Q: The starting design is a nanobody against bacterial holo-[acyl-carrier-protein] synthase, with each chain numbered sequentially.

Target: MGESSNIRVGIDLVRISAIAESLASFGDRFLHRVFTEAEVTYCMSAPMLVSSRLAVRFAAKEATRKALRLDGVGWRDIEVVRQPDGACDIELHGATMAKCGAGRLALSMSHEGDHATAVVIADRNRQ

Starting binder: DVQLVESGGGLVQPGGSLRLSCAASESSISDLILAWYRQGPGEQRELVAVILSNGSAYYADSVKGRFTISRDNAKNMVYLLMSNLRPEDTAVYYCNRFSFVPWGQGTQVTVSS

A model of the two together, with the target as the first chain:
Amino acid sequence: MGESSNIRVGIDLVRISAIAESLASFGDRFLHRVFTEAEVTYCMSAPMLVSSRLAVRFAAKEATRKALRLDGVGWRDIEVVRQPDGACDIELHGATMAKCGAGRLALSMSHEGDHATAVVIADRNRQ
Amino acid sequence: DVQLVESGGGLVQPGGSLRLSCAASESSISDLILAWYRQGPGEQRELVAVILSNGSAYYADSVKGRFTISRDNAKNMVYLLMSNLRPEDTAVYYCNRFSFVPWGQGTQVTVSS
Repeated sequence: MGESSNIRVGIDLVRISAIAESLASFGDRFLHRVFTEAEVTYCMSAPMLVSSRLAVRFAAKEATRKALRLDGVGWRDIEVVRQPDGACDIELHGATMAKCGAGRLALSMSHEGDHATAVVIADRNRQ
Repeated sequence: DVQLVESGGGLVQPGGSLRLSCAASESSISDLILAWYRQGPGEQRELVAVILSNGSAYYADSVKGRFTISRDNAKNMVYLLMSNLRPEDTAVYYCNRFSFVPWGQGTQVTVSS
């Protein structure tokens, strides 16, 4: 008989000011290297919140990589998607989707002061 | 590093228009995200408009529909066209790289009858 569950957790903590510095230094190259067009459009829709919105999404991508133990995957392959009720989920794309397959990922994000954090729980249970 | 200098401010009547200019030197703005900010009397500095390198523009709600940000990468210039100006638009206006902390001198815009 197999294991009852295979739960993994990833967490990341990001300085919002570090994201702001990257935007100031690298501009659009940073934005489009790390974030999908949908993510950029959402984050830029409230210009005063851009750095915090990007920071939590960066943390979510890092937390996902940790939870799934991924190396070398593209940042844009891990997308934070916003649901109509305001909840956010992780969507995997491209080679990352092919490698990991469909699985259950849960995401929570928060920020306070100059810090943004995200937690990802991966349920990789197979029977 | 890029140096940004604002100009074009002045005194204007309500309903009037002004075009602010931001001249870049020392390096190209082609890959940078540029922004206009403003700070009115006794107020905190606020973001007015942002423009990506591809020309996509985003605006604060208070100026949407009245202000237009644009860029000319070949001339290393950023502009803010302000139309239908109101007394509450009175502020020092700053051009800067989006999210960059050190600020220039700014250019004063005064909207008064």

How does it sit?

A: It lies on a mostly helical surface. The binder's CDR1 meets target Gly27, Asp28, Arg29 and Leu31, its CDR2 meets Asp28 and Met44, and its CDR3 covers Ala20, Leu23, Ala24 and Val50. Framework Leu47 rests on target Pro47. All structures and outcomes here are computed predictions about the interface, not measurements.

Q: The first candidate combines Asp31Gly, Ser53Gly and Ser99Phe. Binder Asp31 and Ser53 hydrogen-bond to target Asp28, Asp31 also forms a salt bridge with target Arg29, and Ser99 touches target Ala20. Do these mutations strengthen or weaken the predicted complex?

A: They strengthen it, and the candidate becomes the parent sequence. The salt bridge and serine's side-chain contacts go, but both glycines keep backbone bonds to Asp28. Phe99 spreads over target Ala20, Leu23 and Ser51, while binder Phe98 leaves Leu23. Added nonpolar burial may help, though no mutation can be credited alone.

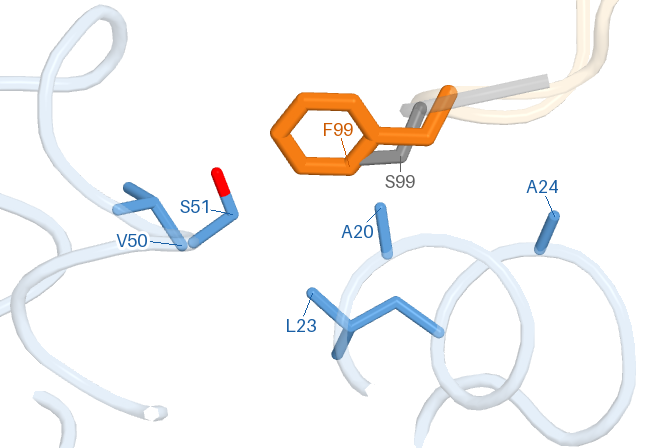
Ser99Phe beside target Ala20, Leu23, Val50 and Ser51, with the old side chain gray, the new one orange and the target blue. These views use one predicted model apiece and draw its polar contacts as dashes; a bond that most other predictions lack is treated as absent in the text.

Q: Binder Gly31 bonds to target Asp28, Leu32 has no steady contact, and Tyr59 grazes target Pro47. Weaker or stronger in the model: the binder with Gly31Arg, Leu32Glu and Tyr59His?

A: Much weaker, with no reliable placement on the target. The new charges might unsettle CDR1, but the three effects can't be separated.

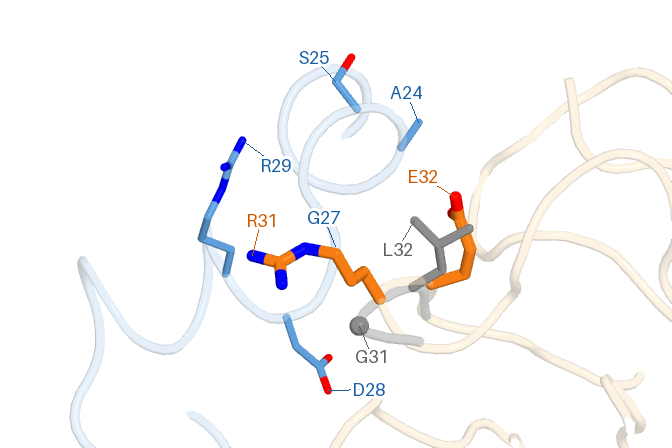
Gly31Arg and Leu32Glu near target Gly27, Asp28 and Arg29.

Q: Binder Phe98 lies against target Met44 and Val50. Is the Phe98Pro variant predicted to outperform the parent sequence at binding?

A: No, it underperforms badly, and no convincing complex emerges. Proline restricts the backbone and lacks an amide hydrogen, so it may distort CDR3.

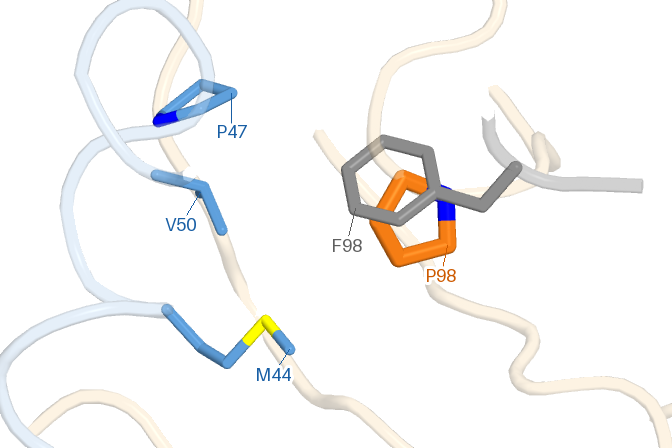
Phe98Pro with target Met44, Pro47 and Val50.

Q: Say whether Phe98Ile, replacing that same ring, hurts or helps predicted binding.

A: It helps, and is carried forward. Ile98 settles against target Leu23 instead of Met44 and Val50. A compact, branched hydrophobic group probably fits here more easily than a ring.

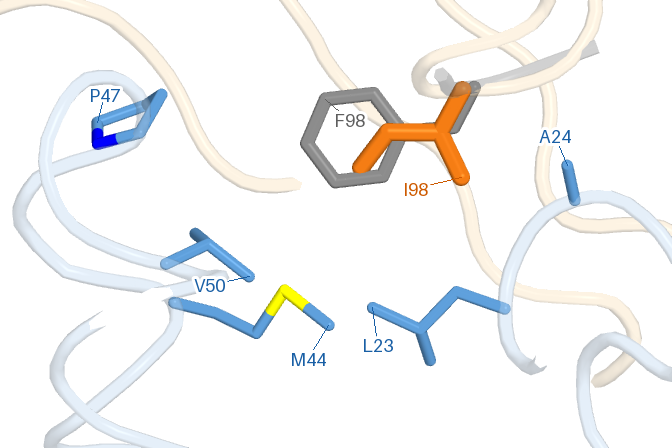
Phe98Ile among target Leu23, Met44 and Val50.

Q: Binder Gly53 bonds to target Asp28, Tyr58 rests on target Thr41 and Met44, and Phe99 covers target Ala20, Leu23, Val50 and Ser51. What's the likely effect of Gly53Leu, Tyr58Phe and Phe99Ile together?

A: Likely a large loss in binding, with no dependable pose. Three contact points change at once, so this candidate can't show which is responsible.

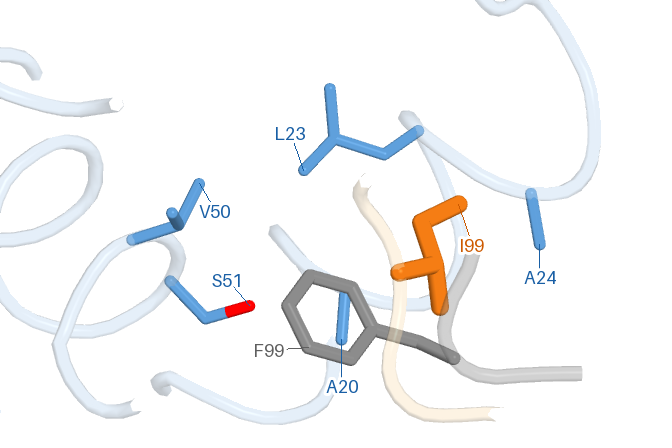
Phe99Ile facing target Ala20, Leu23, Val50 and Ser51.

Q: Does Gly53Lys, at the binder's backbone link to target Asp28, disrupt the modelled association?

A: Yes, association is weakened. Lys53 and binder Ile33 now press against Asp28, but the backbone hydrogen bonds from binder positions 53 and 54 disappear. Despite the opposite charges, no salt bridge appears. A long side chain seems to spoil the loop's close approach.

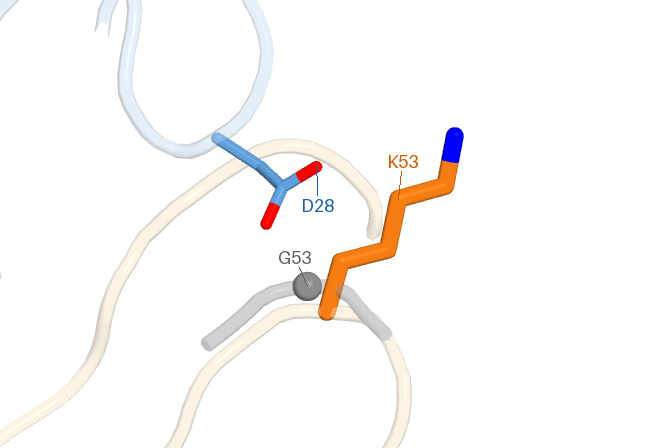
Gly53Lys next to target Asp28.

Q: Binder Tyr58 leans on target Thr41 and Met44. Does Tyr58Leu strengthen or weaken the predicted complex?

A: It weakens it greatly, leaving the binder's position uncertain. Leucine is hydrophobic, but may lack the reach and shape that tyrosine brings to this surface.

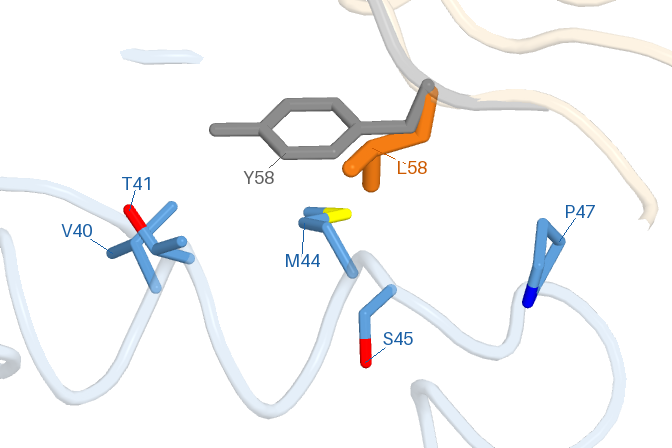
Tyr58Leu, overlaid on the parent sequence's pose, near target Thr41 and Met44.

Q: The binder's Val50 only brushes target Pro47. Weaker or stronger by prediction: the binder with Val50Ile?

A: Stronger, so this becomes the parent sequence. Ile50 packs against both target Met44 and Pro47. The extra carbon probably fills a small nonpolar gap while keeping valine's branched shape.

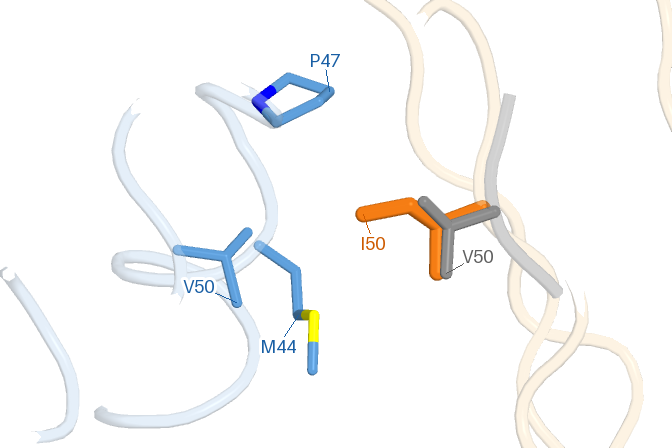
The binder's Val50Ile with target Met44 and Pro47.

Q: Binder Leu52 sits against target Leu31. Is the Leu52Arg variant expected to outperform the parent sequence at binding?

A: No, it underperforms. Arg52 still touches Leu31, reaches target Val40 and forms salt bridges with target Asp28 and Glu37, so the contacts alone don't explain the loss. Stripping water from those charges may cost more than pairing them returns.

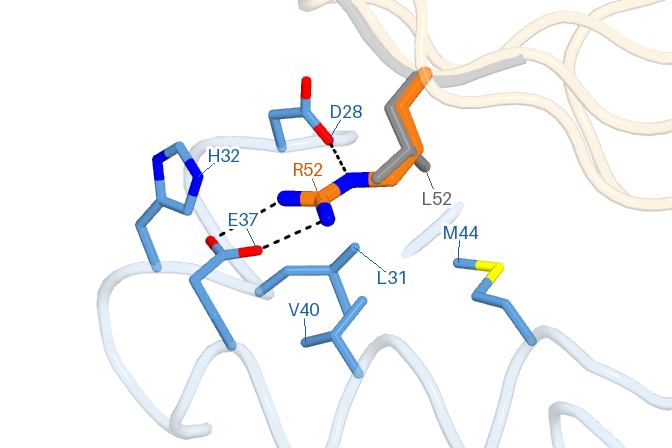
Leu52Arg among target Asp28, Leu31, Glu37 and Val40.

Q: Binder Phe99 spans target Ala20, Leu23, Val50 and Ser51. Say whether Phe99Asn hurts or helps computed binding.

A: It hurts severely. Asn99 keeps Ala20 and hydrogen-bonds to Ser51, but loses Leu23 and Val50. A small polar group apparently can't replace the ring's coverage of this mostly hydrophobic patch.

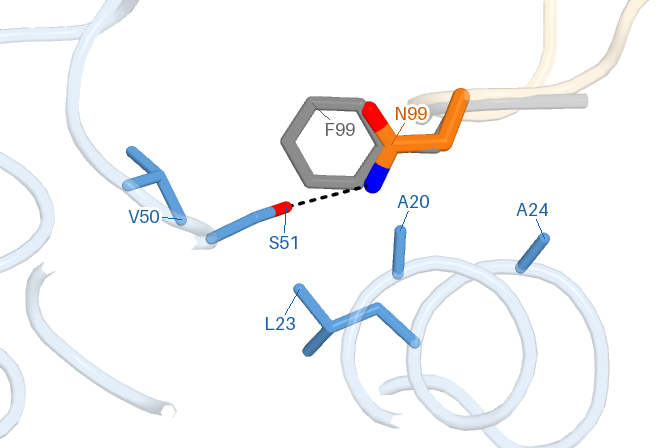
Phe99Asn beside target Ala20, Leu23, Val50 and Ser51.

Q: Back at binder Tyr58, on target Thr41 and Met44, what's the likely effect of Tyr58Ile?

A: Likely a large loss in binding. Ile58 keeps Met44 but not Thr41, and the binder shifts on the target. As with leucine, a shorter aliphatic side chain seems a poor substitute for tyrosine.

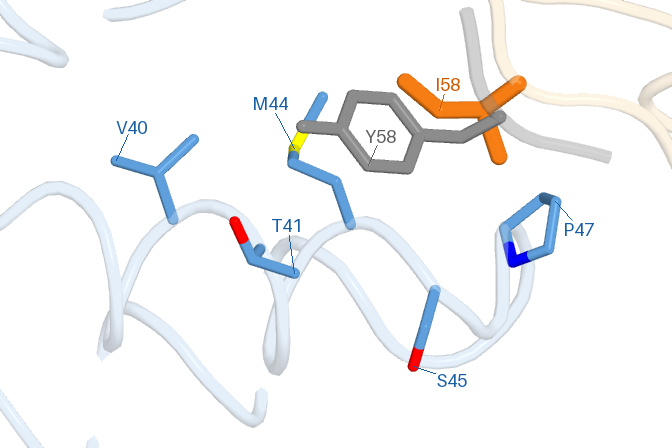
Tyr58Ile near target Thr41 and Met44.

Q: Binder Leu52 contacts target Leu31, Tyr59 skims target Ser45 and Pro47, and Phe99 covers the patch around target Leu23. Do Leu52Asn, Tyr59Trp and Phe99Asn disrupt the predicted association?

A: Yes, severely, and no trustworthy arrangement is found. Phe99Asn is very damaging alone and could account for this, so little can be concluded about the other two.

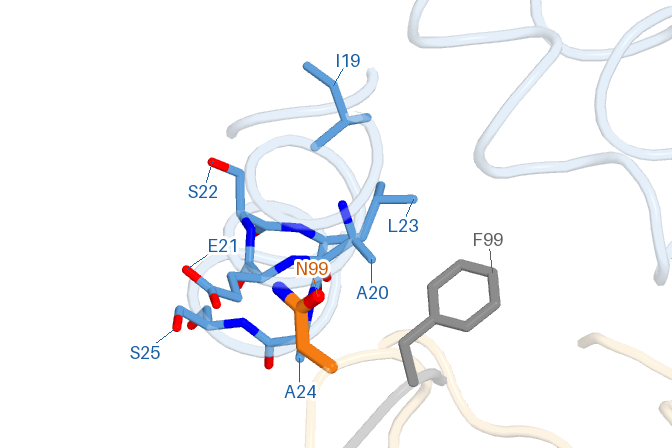
Phe99Asn, overlaid on the parent sequence's pose, near target Ala20, Leu23 and Ala24.

Q: Binder Ile98 packs against target Leu23. Does Ile98Tyr strengthen or weaken the modelled complex?

A: It weakens it sharply. Tyr98 touches target Leu23 and Val50 and hydrogen-bonds to the backbone of target Pro47. However, binder Tyr58 loses target Thr41, and Phe99 loses target Val50. The larger residue seems to gain its contacts at its neighbours' expense, consistent with isoleucine also beating phenylalanine here.

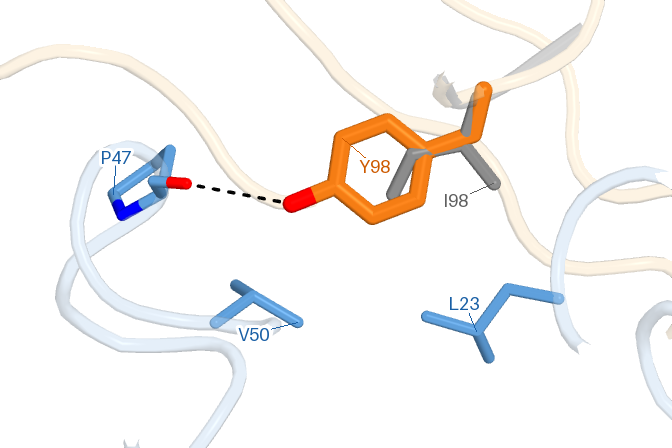
Ile98Tyr with target Leu23, Pro47 and Val50.

Q: Binder Arg97 hydrogen-bonds to the backbone of target Ala24. Weaker or stronger in the model: the binder with Arg97Lys?

A: Neither, and the parent sequence keeps its arginine. Lys97 makes only glancing contact with Ala24. The hydrogen bond probably adds little, at least while the positive charge remains.

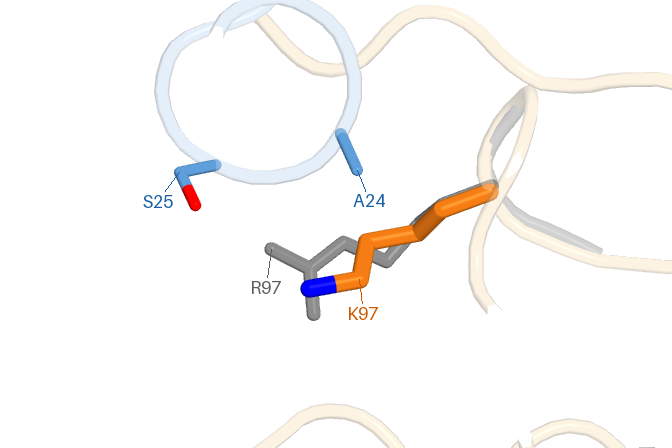
Arg97Lys beside target Ala24 and Ser25.

Q: Is Leu52Gly, at the binder's contact with target Leu31, predicted to outperform the parent sequence at binding?

A: No, it falls far short, without a well-defined binding position. Glycine removes the packing and may loosen CDR2. Together with the milder loss for arginine, this suggests the site needs bulk, preferably uncharged.

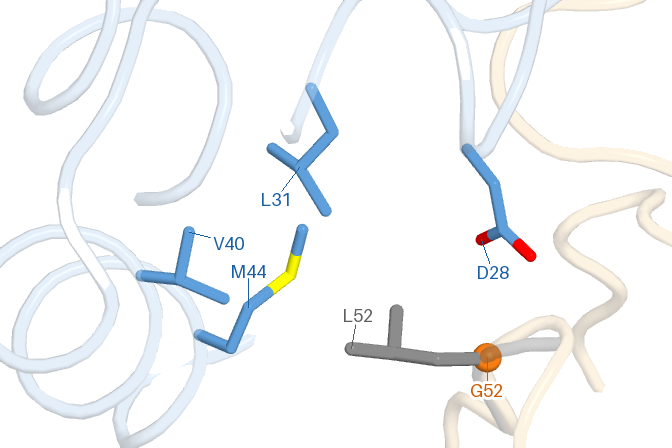
Leu52Gly, overlaid on the parent sequence's pose, near target Leu31 and Val40.

Q: Say whether Tyr58Phe alone, at the binder's contact with target Thr41 and Met44, hurts or helps predicted binding.

A: It hurts badly, and the model finds no credible pose. Only the hydroxyl is removed, so a ring alone appears insufficient. Tyr58 shows no hydrogen bond to the target, and its contacts leave this sensitivity unexplained.

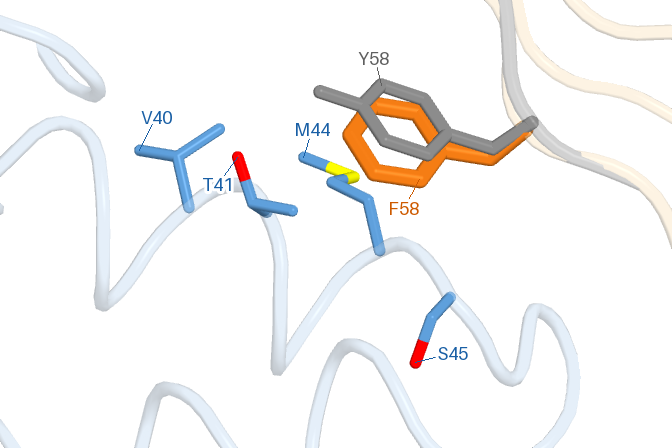
Tyr58Phe, overlaid on the parent sequence's pose, near target Thr41 and Met44.

Q: Which design is best overall?

A: The one carrying Asp31Gly, Val50Ile, Ser53Gly, Phe98Ile and Ser99Phe. It is predicted to bind far better than the start, with a confidently modelled interface.

Final binder: DVQLVESGGGLVQPGGSLRLSCAASESSISGLILAWYRQGPGEQRELVAIILGNGSAYYADSVKGRFTISRDNAKNMVYLLMSNLRPEDTAVYYCNRIFFVPWGQGTQVTVSS

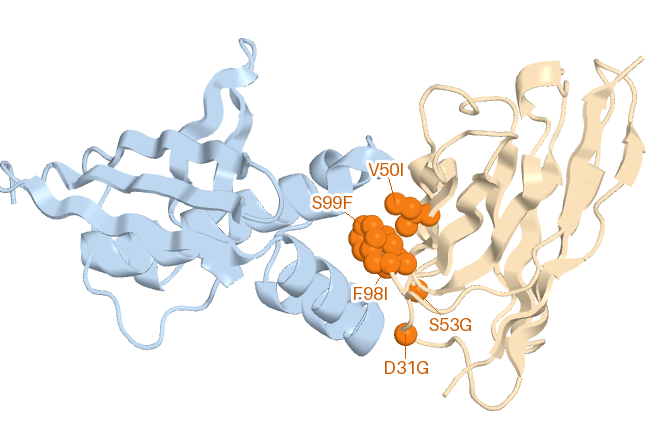
The whole final complex, with the target pale blue, the binder pale orange and the side chains that differ from the start as orange spheres.

Q: What does this target want from a binder?

A: The predictions favor closely fitted hydrophobic packing. In CDR3, that means compact Ile98 on target Leu23 and broad Phe99 across target Ala20, Leu23, Val50 and Ser51. In CDR2, it means Ile50 on target Met44 and Pro47, Leu52 on target Leu31, and specifically tyrosine at 58 on target Thr41 and Met44. Binder Ile33 and Leu47 add packing but go untested.

Target Asp28 is met by backbone hydrogen bonds from binder Gly31 and Gly53, although neither glycine's benefit is isolated. Binder position 97 accepts arginine or lysine.

The predictions argue against lysine at binder position 53, arginine or glycine at 52, proline or tyrosine at 98, asparagine at 99, and leucine, isoleucine or phenylalanine at 58. New salt bridges and hydrogen bonds bring no predicted gain here when they replace a well-fitted hydrophobic side chain.